Biochemist: The target is a leucine-rich repeat domain-containing protein from Brevibacillus laterosporus.

Target sequence: MSDLKELESLSVTGFKVNQLPFLSPKLNNLTLEEGDLSDLSIIKHLELLQYLTVRHNKIKDISPIQSLRNLIFLDVSNNPLHTIDPVKEFSHLERLQLMNTTVTDITVLSSLSKLRFLDIRDTNVESVKSLSGLTELTILLANPKKLKDINVLNKKVTVAEDTNYINDGV

Starting minibinder: MPIDPDGPAPLDFGGLSLKIRATDEPNIVEVYMNPDLDIDEVERVLSKDPNYEFVVLSKEELEPSEENKDYPYKAVFELRPKQ

This is the structural model for those sequences.
């Protein structure tokens, strides 16, 4: 057929979602950002995805993608998203970015044993107690004044309000 | 410059990779293709879209540079709704 059926990486910026021309089943890296995407069912069959970025859209519900069990990276930042319960299916998830969403409850993350990086800046999260058992977690981007219980985190976890602090040693 | 929280993802190496970017003109899009993609084949496949005709405005191989080494082929399309 065409090389597009074999496409492994696609990045689309600024598109209306109804203008997406092709979603290869071989995709392992998909970025759909700065658009009007609200219905994730259009990507639910992309079972090889490891890296998904859908920031700056209109997404309220990520349950359609709960079947994407190979995800290592998920960015849902800047969406009107209230719950992340479907991420419990992402047992390989290493990075999760929730900045500027309305998420309040992150208790589901306690089962994500490979999680290394979490961004909850500008969310409604007030408790990180569920993160205390995550032995791989090293970076938490957060608003520390909003958190009731930051001291439960492993000492190796770097808590910062922006990424400049993390790059300080480079 | 803050750390990009996207870090090492997206991965830039290996496999067939396509970038599509909107422009200031709402029906005009830029398409960037890695070396393994054939610009004429991409045009042919996009032309089969059921909702839009992808009218080629330009196709080019970019001059080699650090900025475009991973995506040396560029095409510009006008999207026209199909009847």
């Amino acid at each position: 057929m065409s090389d597009l059926k074999e496409l492994e990486s696609l990045s689309v910026t600024g598109f209306k979602v109804n203008q997406l021309p092709f979603l290869s089943p071989k995709l392992n890296n998909l970025t759909l950002e700065e658009g009007d995407l609200s219905d994730l069912s259009i990507i639910k069959h992309l079972e090889l995805l490891q890296y998904l970025t859908v920031r700056h859209n209109k997404i309220k519900d990520i349950s359609p993608i709960q079947s994407l069990r190979n995800l290592i990276f998920l960015d849902v930042s800047n969406n009107p998203l209230h719950t992340i319960d479907p991420v419990k299916e992402f047992s390989h998830l290493e990075r999760l970015q929730l900045m500027n969403t309305t998420v309040t409850d992150i208790t589901v993350l306690s089962s994500l044993s490979k999680l290394r990086f979490l961004d909850i800046r500008d969310t409604n999260v007030e408790s990180v107690k569920s993160l205390s058992g995550l032995t791989e977690l090293t970076i938490l981007l957060a608003n520390p004044k909003k958190l009731k219980d930051i001291n439960v985190l492993n000492k190796k976890v770097t808590v910062a309000e922006d990424t400049n602090y993390i790059n300080d040693g480079v | 410059m803050p750390i990009d929280p996207d870090g090492p993802a997206p991965l830039d190496f290996g496999g067939l990779s396509l970038k599509i970017r909107a422009t200031d003109e709402p029906n005009i899009v830029e398409v960037y293709m890695n070396p393994d993609l054939d610009i004429d084949e991409v045009e042919r496949v996009l032309s089969k879209d059921p909702n839009y005709e992808f009218v080629v405005l330009s196709k080019e191989e970019l001059e080699p540079s650090e900025e475009n080494k991973d995506y040396p082929y560029k095409a510009v399309f006008e999207l026209r709704p199909k009847q």

Structural biologist: All structures and outcomes here are computed, with no measured affinities behind them.

Biochemist: How does the binder fare with P10V, G15F, L18P and Y52F?

Structural biologist: It ranks worse than the start, with no reliable placement on the target. Binder L18, in the first strand, originally rests against target L7 and L10 and pairs its backbone with target S9 and S11. Proline has no amide hydrogen to donate and probably disrupts that pairing, though the other substitutions may contribute.

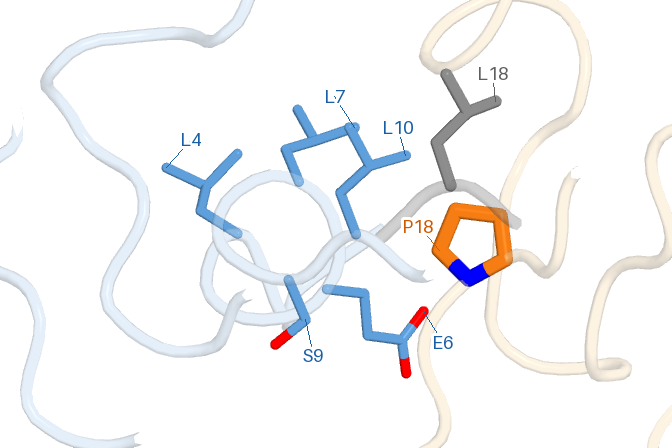
Binder L18P near target L7, S9 and L10, with the old side chain gray, the new one orange and target residues blue. In every panel, a dashed line is a polar contact in that particular model; some don't hold up in repeat predictions, and the text doesn't count them.

Biochemist: What about S17D, E41K, Y52F and L79P?

Structural biologist: Worse than the start, and the modelled complex is uncertain. The variant replaces binder S17, which hydrogen-bonds to target S9, and reverses the charge of helix residue E41, beside target S2. It also puts proline into a strand, which could unsettle the fold. I can't separate these effects.

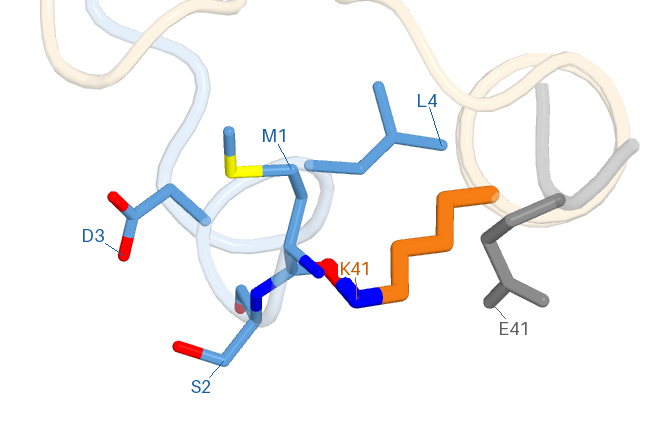
Binder E41K beside target M1, S2, D3 and L4.

Biochemist: And D4S, P5I, S17G and K48I?

Structural biologist: This too ranks worse, without a dependable binding position. In the start, binder loop residue P5 lies against target F117 and T163, while binder D4 and K48 make no lasting contact. Losing a rigid proline and putting glycine in the pairing strand may make the binder too flexible.

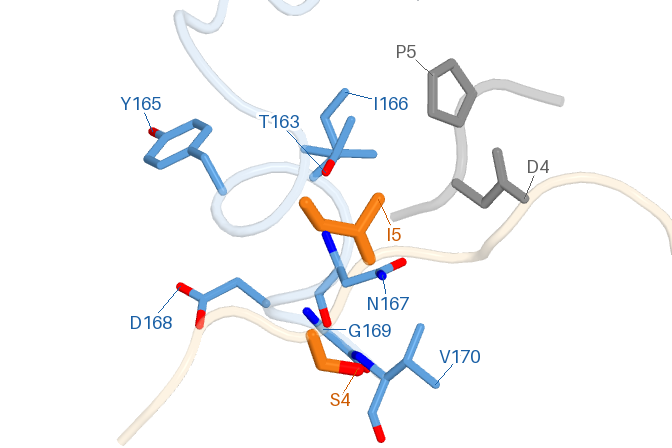
Binder P5I and D4S, laid onto the earlier design's pose, near target T163, Y165 and I166.

Biochemist: Suppose we take L18E, L37I, R44K and V45M.

Structural biologist: The ranking is worse, and the new contacts can't be trusted. Binder L18, L37 and V45 originally cover a hydrophobic patch formed by target L4, L7 and L10. Burying glutamate among those leucines is the likeliest cost, although it isn't tested alone.

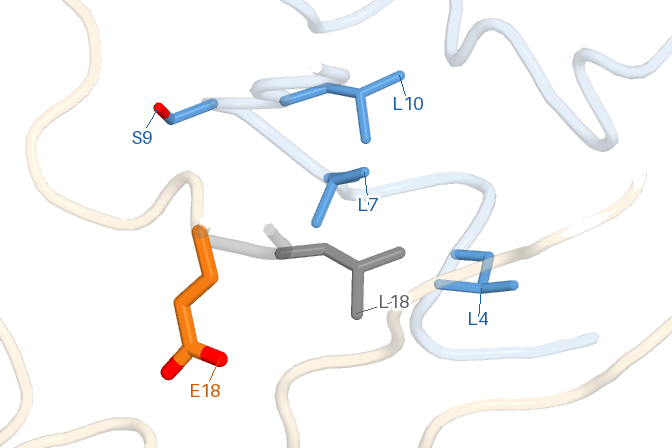
Binder L18E, laid onto the earlier design's pose, with target L4, L7, S9 and L10.

Biochemist: What happens with P8N, L16I and V45Y?

Structural biologist: It ranks about level, so the start remains the working design. In the binder's helix, V45 meets only target L4, whereas tyrosine also reaches L7, F22 and S24 and hydrogen-bonds to the backbone of the last two. Binder N8 gains a hydrogen bond to target R55. But the binder repositions, its S17 loses the bond to target S9, and its I16 keeps the backbone pairing while leaving target E6. Gains and losses may cancel.

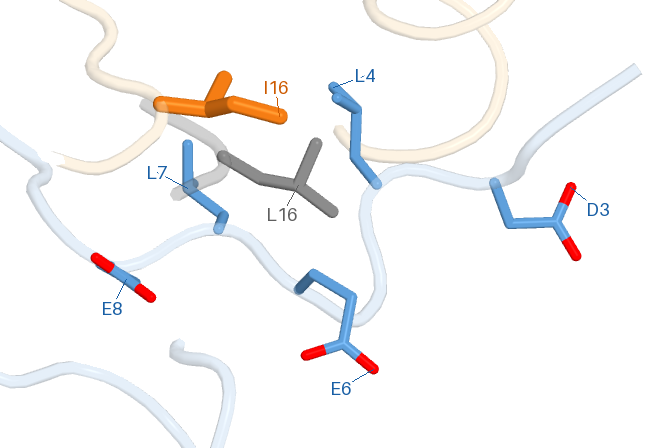
Binder L16I near target L4, E6, L7 and E8.

Biochemist: How about P2E, P8S and P10R, in the binder's opening loop?

Structural biologist: They rank worse, leaving the docking unresolved. Of these prolines, only P10 so much as grazes the target, at N29, so contacts explain little. Removing them together may loosen the loop.

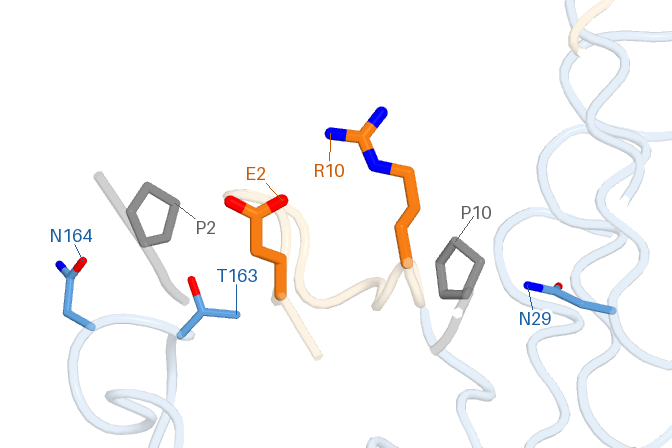
Binder P10R and P2E with target N29, T163 and N164.

Biochemist: And P5I, G7V and I20T?

Structural biologist: Worse, with no convincing arrangement of the complex. Binder I20 pairs its backbone with target S11 and T13 and sets its side chain against target V12 and P21. Threonine's hydroxyl may suit that greasy spot poorly. Replacing binder P5, or the non-contacting G7, could also reshape the loop.

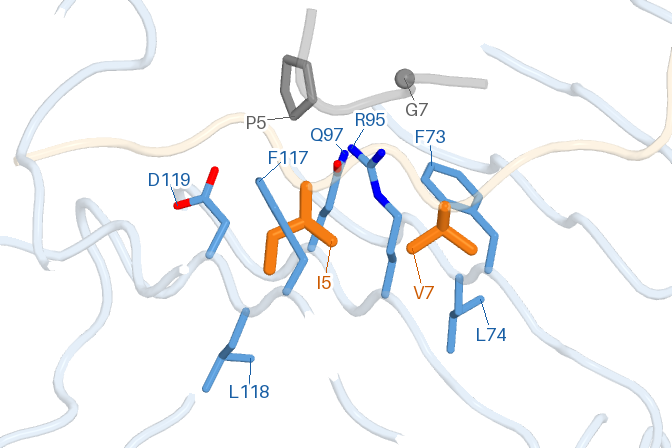
Binder P5I and G7V, laid onto the earlier design's pose, near target F73, R95 and F117.

Biochemist: What do P10D, L18V and Y52R do?

Structural biologist: The rank is essentially unchanged, and we keep the start. Binder V18 preserves the strand pairing and the contact with target L7, but falls short of L10. Binder R52 lies against target Q19, as the tyrosine does, and adds hydrogen bonds to the backbone of target N18 and L20. The binder settles differently, its D10 stays clear of the target, and its V42 leaves target L4. Valine at 18 seems tolerable, at least in this company.

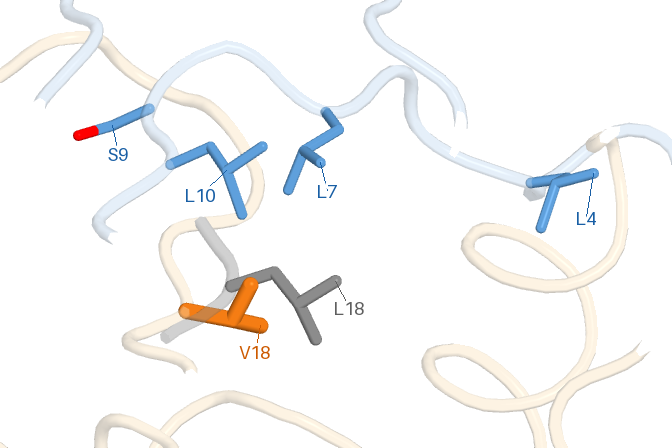
Binder L18V with target L4, L7, S9 and L10.

Biochemist: What about P2E, L11Y and D49T?

Structural biologist: That ranks far better and becomes the working design. Binder loop residue L11 only brushes target N29, but Y11 makes a backbone hydrogen bond with it and leans against target Y51. Binder T49 sits lightly by target Q19, L20 and P21, where losing a charge may help, and binder E2 stays free. Elsewhere, binder N51 bonds to the backbone of target N18, binder Y52 meets that same residue, and binder F54 reaches target F15. The credit belongs to the set.

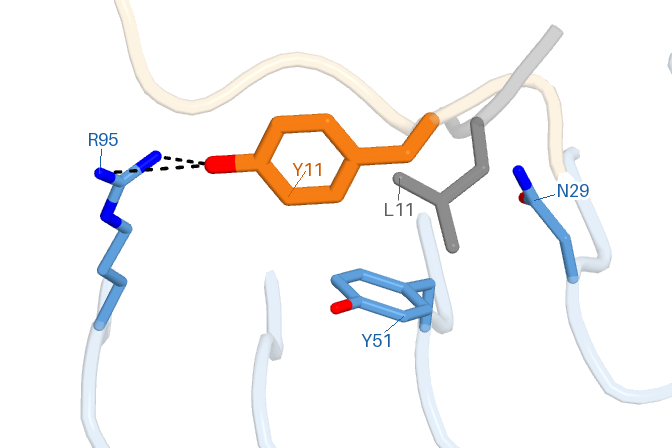
Binder L11Y near target N29, Y51 and R95.

Biochemist: From there, how do L37M, V45I, L46A and Y52M compare?

Structural biologist: They rank worse than the working design. Binder A46 loses the leucine's contact with target P21, and binder I45 keeps target L4 but not D3. Binder M37 only skims target L7, as binder M52 does target N18 and Q19. The recent contacts of binder N51 and F54 also vanish. I infer that these smaller or more flexible side chains fill the interface less well.

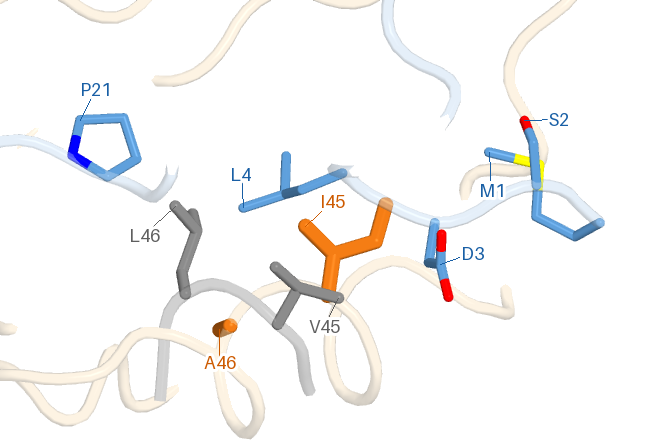
Binder V45I and L46A with target D3, L4 and P21.

Biochemist: And E2P, Y11L, K48E and T49D?

Structural biologist: The result is worse. This undoes the accepted substitutions, losing binder Y11's contacts and those gained at target N18 and F15. It also breaks a salt bridge that binder K48 makes with target D3 in the working design, and glutamate may be repelled there. The reversal supports the earlier gain without isolating its source.

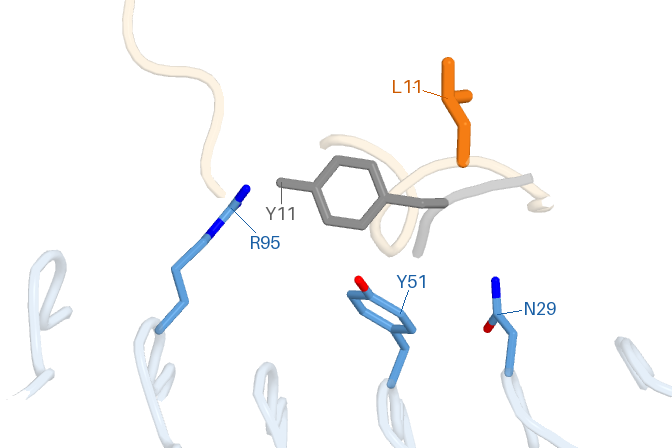
Binder Y11L near target N29, Y51 and R95.

Biochemist: What comes of L16M, I20V, E41D and V45Y?

Structural biologist: This variant ranks better and is carried forward. Binder Y45 spans target L4, L7, F22 and S24, and binder K48 now lies against target F22. Binder M16 trades target M1 and E6 for L4, still touching L7. Binder V20 and D41 make fewer contacts than their predecessors, though V20 retains the strand pairing and target V12. The tyrosine's broad coverage plausibly helps, but its earlier appearance brought no net gain, so context seems to matter.

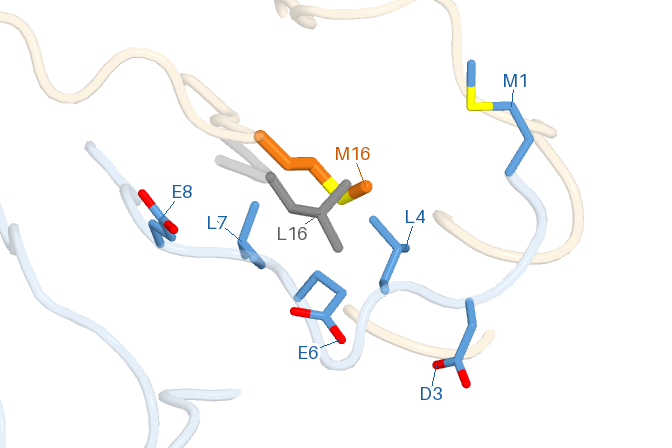
Binder L16M with target L4, E6, L7 and E8.

Biochemist: How do E2S, F13L and F54D fare?

Structural biologist: They rank worse. Binder F13, in a loop, rests on target N29, while leucine only grazes target E8 and N28. Binder F54, in a strand, covers target P21, and aspartate gives up that contact. Binder S2 loses a faint touch on target T163. The binder also moves, its V20 and V42 leaving target V12 and L4 respectively. Losing the aromatic rings is the likely cost.

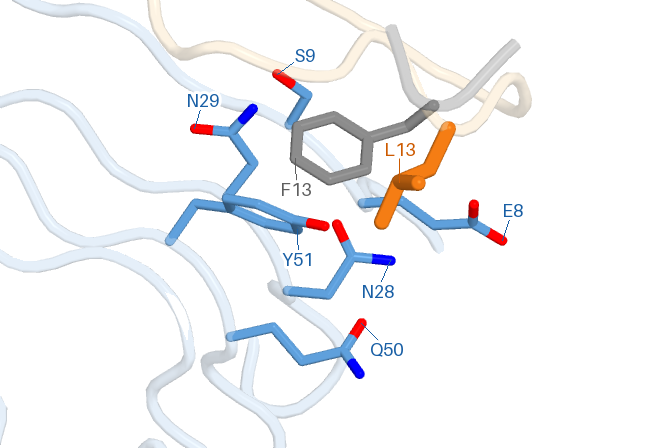
Binder F13L near target E8, N28 and N29.

Biochemist: And L18M, D41N and K48H?

Structural biologist: Far worse, and the contacts don't explain so large a drop. Binder M18 keeps the pairing and even adds target L10, while binder H48 still meets target F22. Binder N41 slips from target S2, and binder V42 and Y45 lose target L4 and S24 respectively. That hints at a less well seated helix.

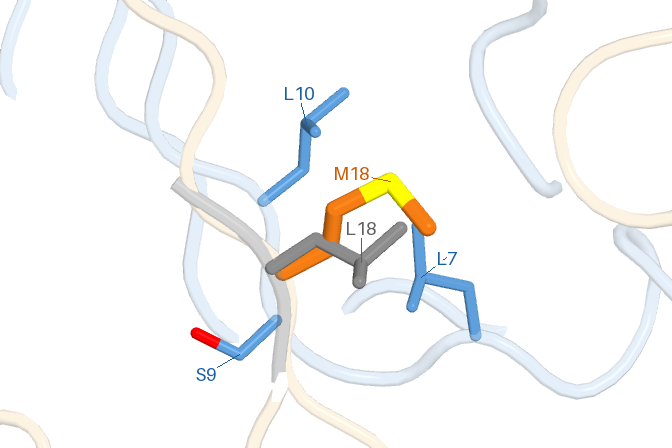
Binder L18M with target L7, S9 and L10.

Biochemist: What about M16I, P35Q and V76I?

Structural biologist: It ranks better and becomes the working design. Binder I16 touches target E6 and L7, where methionine touches L4 and L7, and still pairs with target E8 and S9. Binder S17 regains its hydrogen bond to target S9, and binder V20 and A22 meet target F15, though V20 leaves V12. Isoleucine may steady the extended backbone, but it brought no net gain earlier. Binder Q35 and I76 stay off the target and could act through the fold.

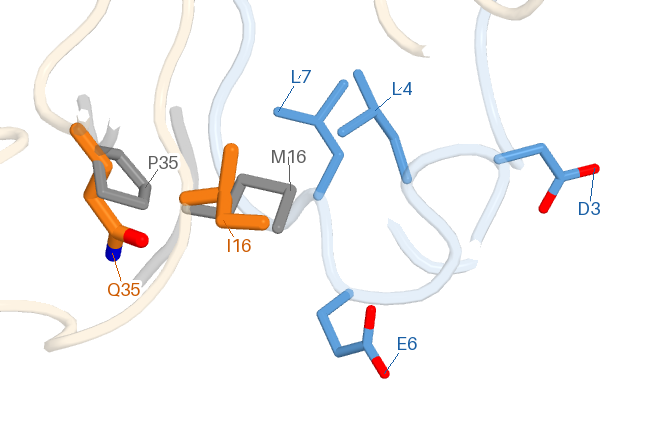
Binder M16I and P35Q with target L4, E6 and L7.

Biochemist: Which design comes out best overall?

Structural biologist: That last one, which ranks far better than the start and has a confidently predicted interface. It carries P2E, L11Y, L16I, I20V, P35Q, E41D, V45Y, D49T and V76I.

Final sequence: MEIDPDGPAPYDFGGISLKVRATDEPNIVEVYMNQDLDIDDVERYLSKTPNYEFVVLSKEELEPSEENKDYPYKAIFELRPKQ

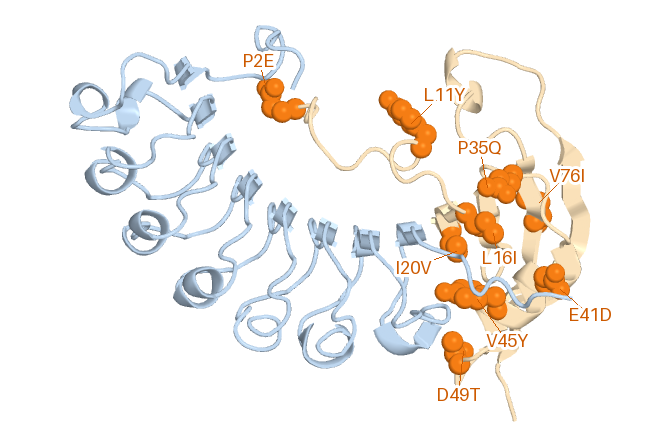
The whole final complex, with the target pale blue, the binder pale orange and side chains that differ from the start as orange spheres.

Biochemist: So what does this target want from a binder?

Structural biologist: The predictions favor an extended binder segment, residues 16 to 22, pairing its backbone with target E8, S9, S11 and T13. It suits hydrophobic side chains: isoleucine at 16, leucine or valine at 18, and valine or isoleucine at 20. Serine at 17 supplies a hydrogen bond to target S9.

Beside that, they favor covering target L4, L7, P21 and F22 with binder L37, V42, Y45 and L46, backed by K48 and an uncharged T49. Binder F54 covers target F15 and P21, while binder N51 and Y52 engage target N18 and Q19. In the opening loop they favor keeping P5 and the aromatics at 11 and 13, although Y11's contacts don't persist in the final model.

They disfavor proline or glutamate at binder position 18, threonine at 20, replacing S17 or K48, shrinking L46 and putting a charge at 54. Even methionine at 18 deserves caution. Every substitution came with others, so these preferences are inferred from combinations.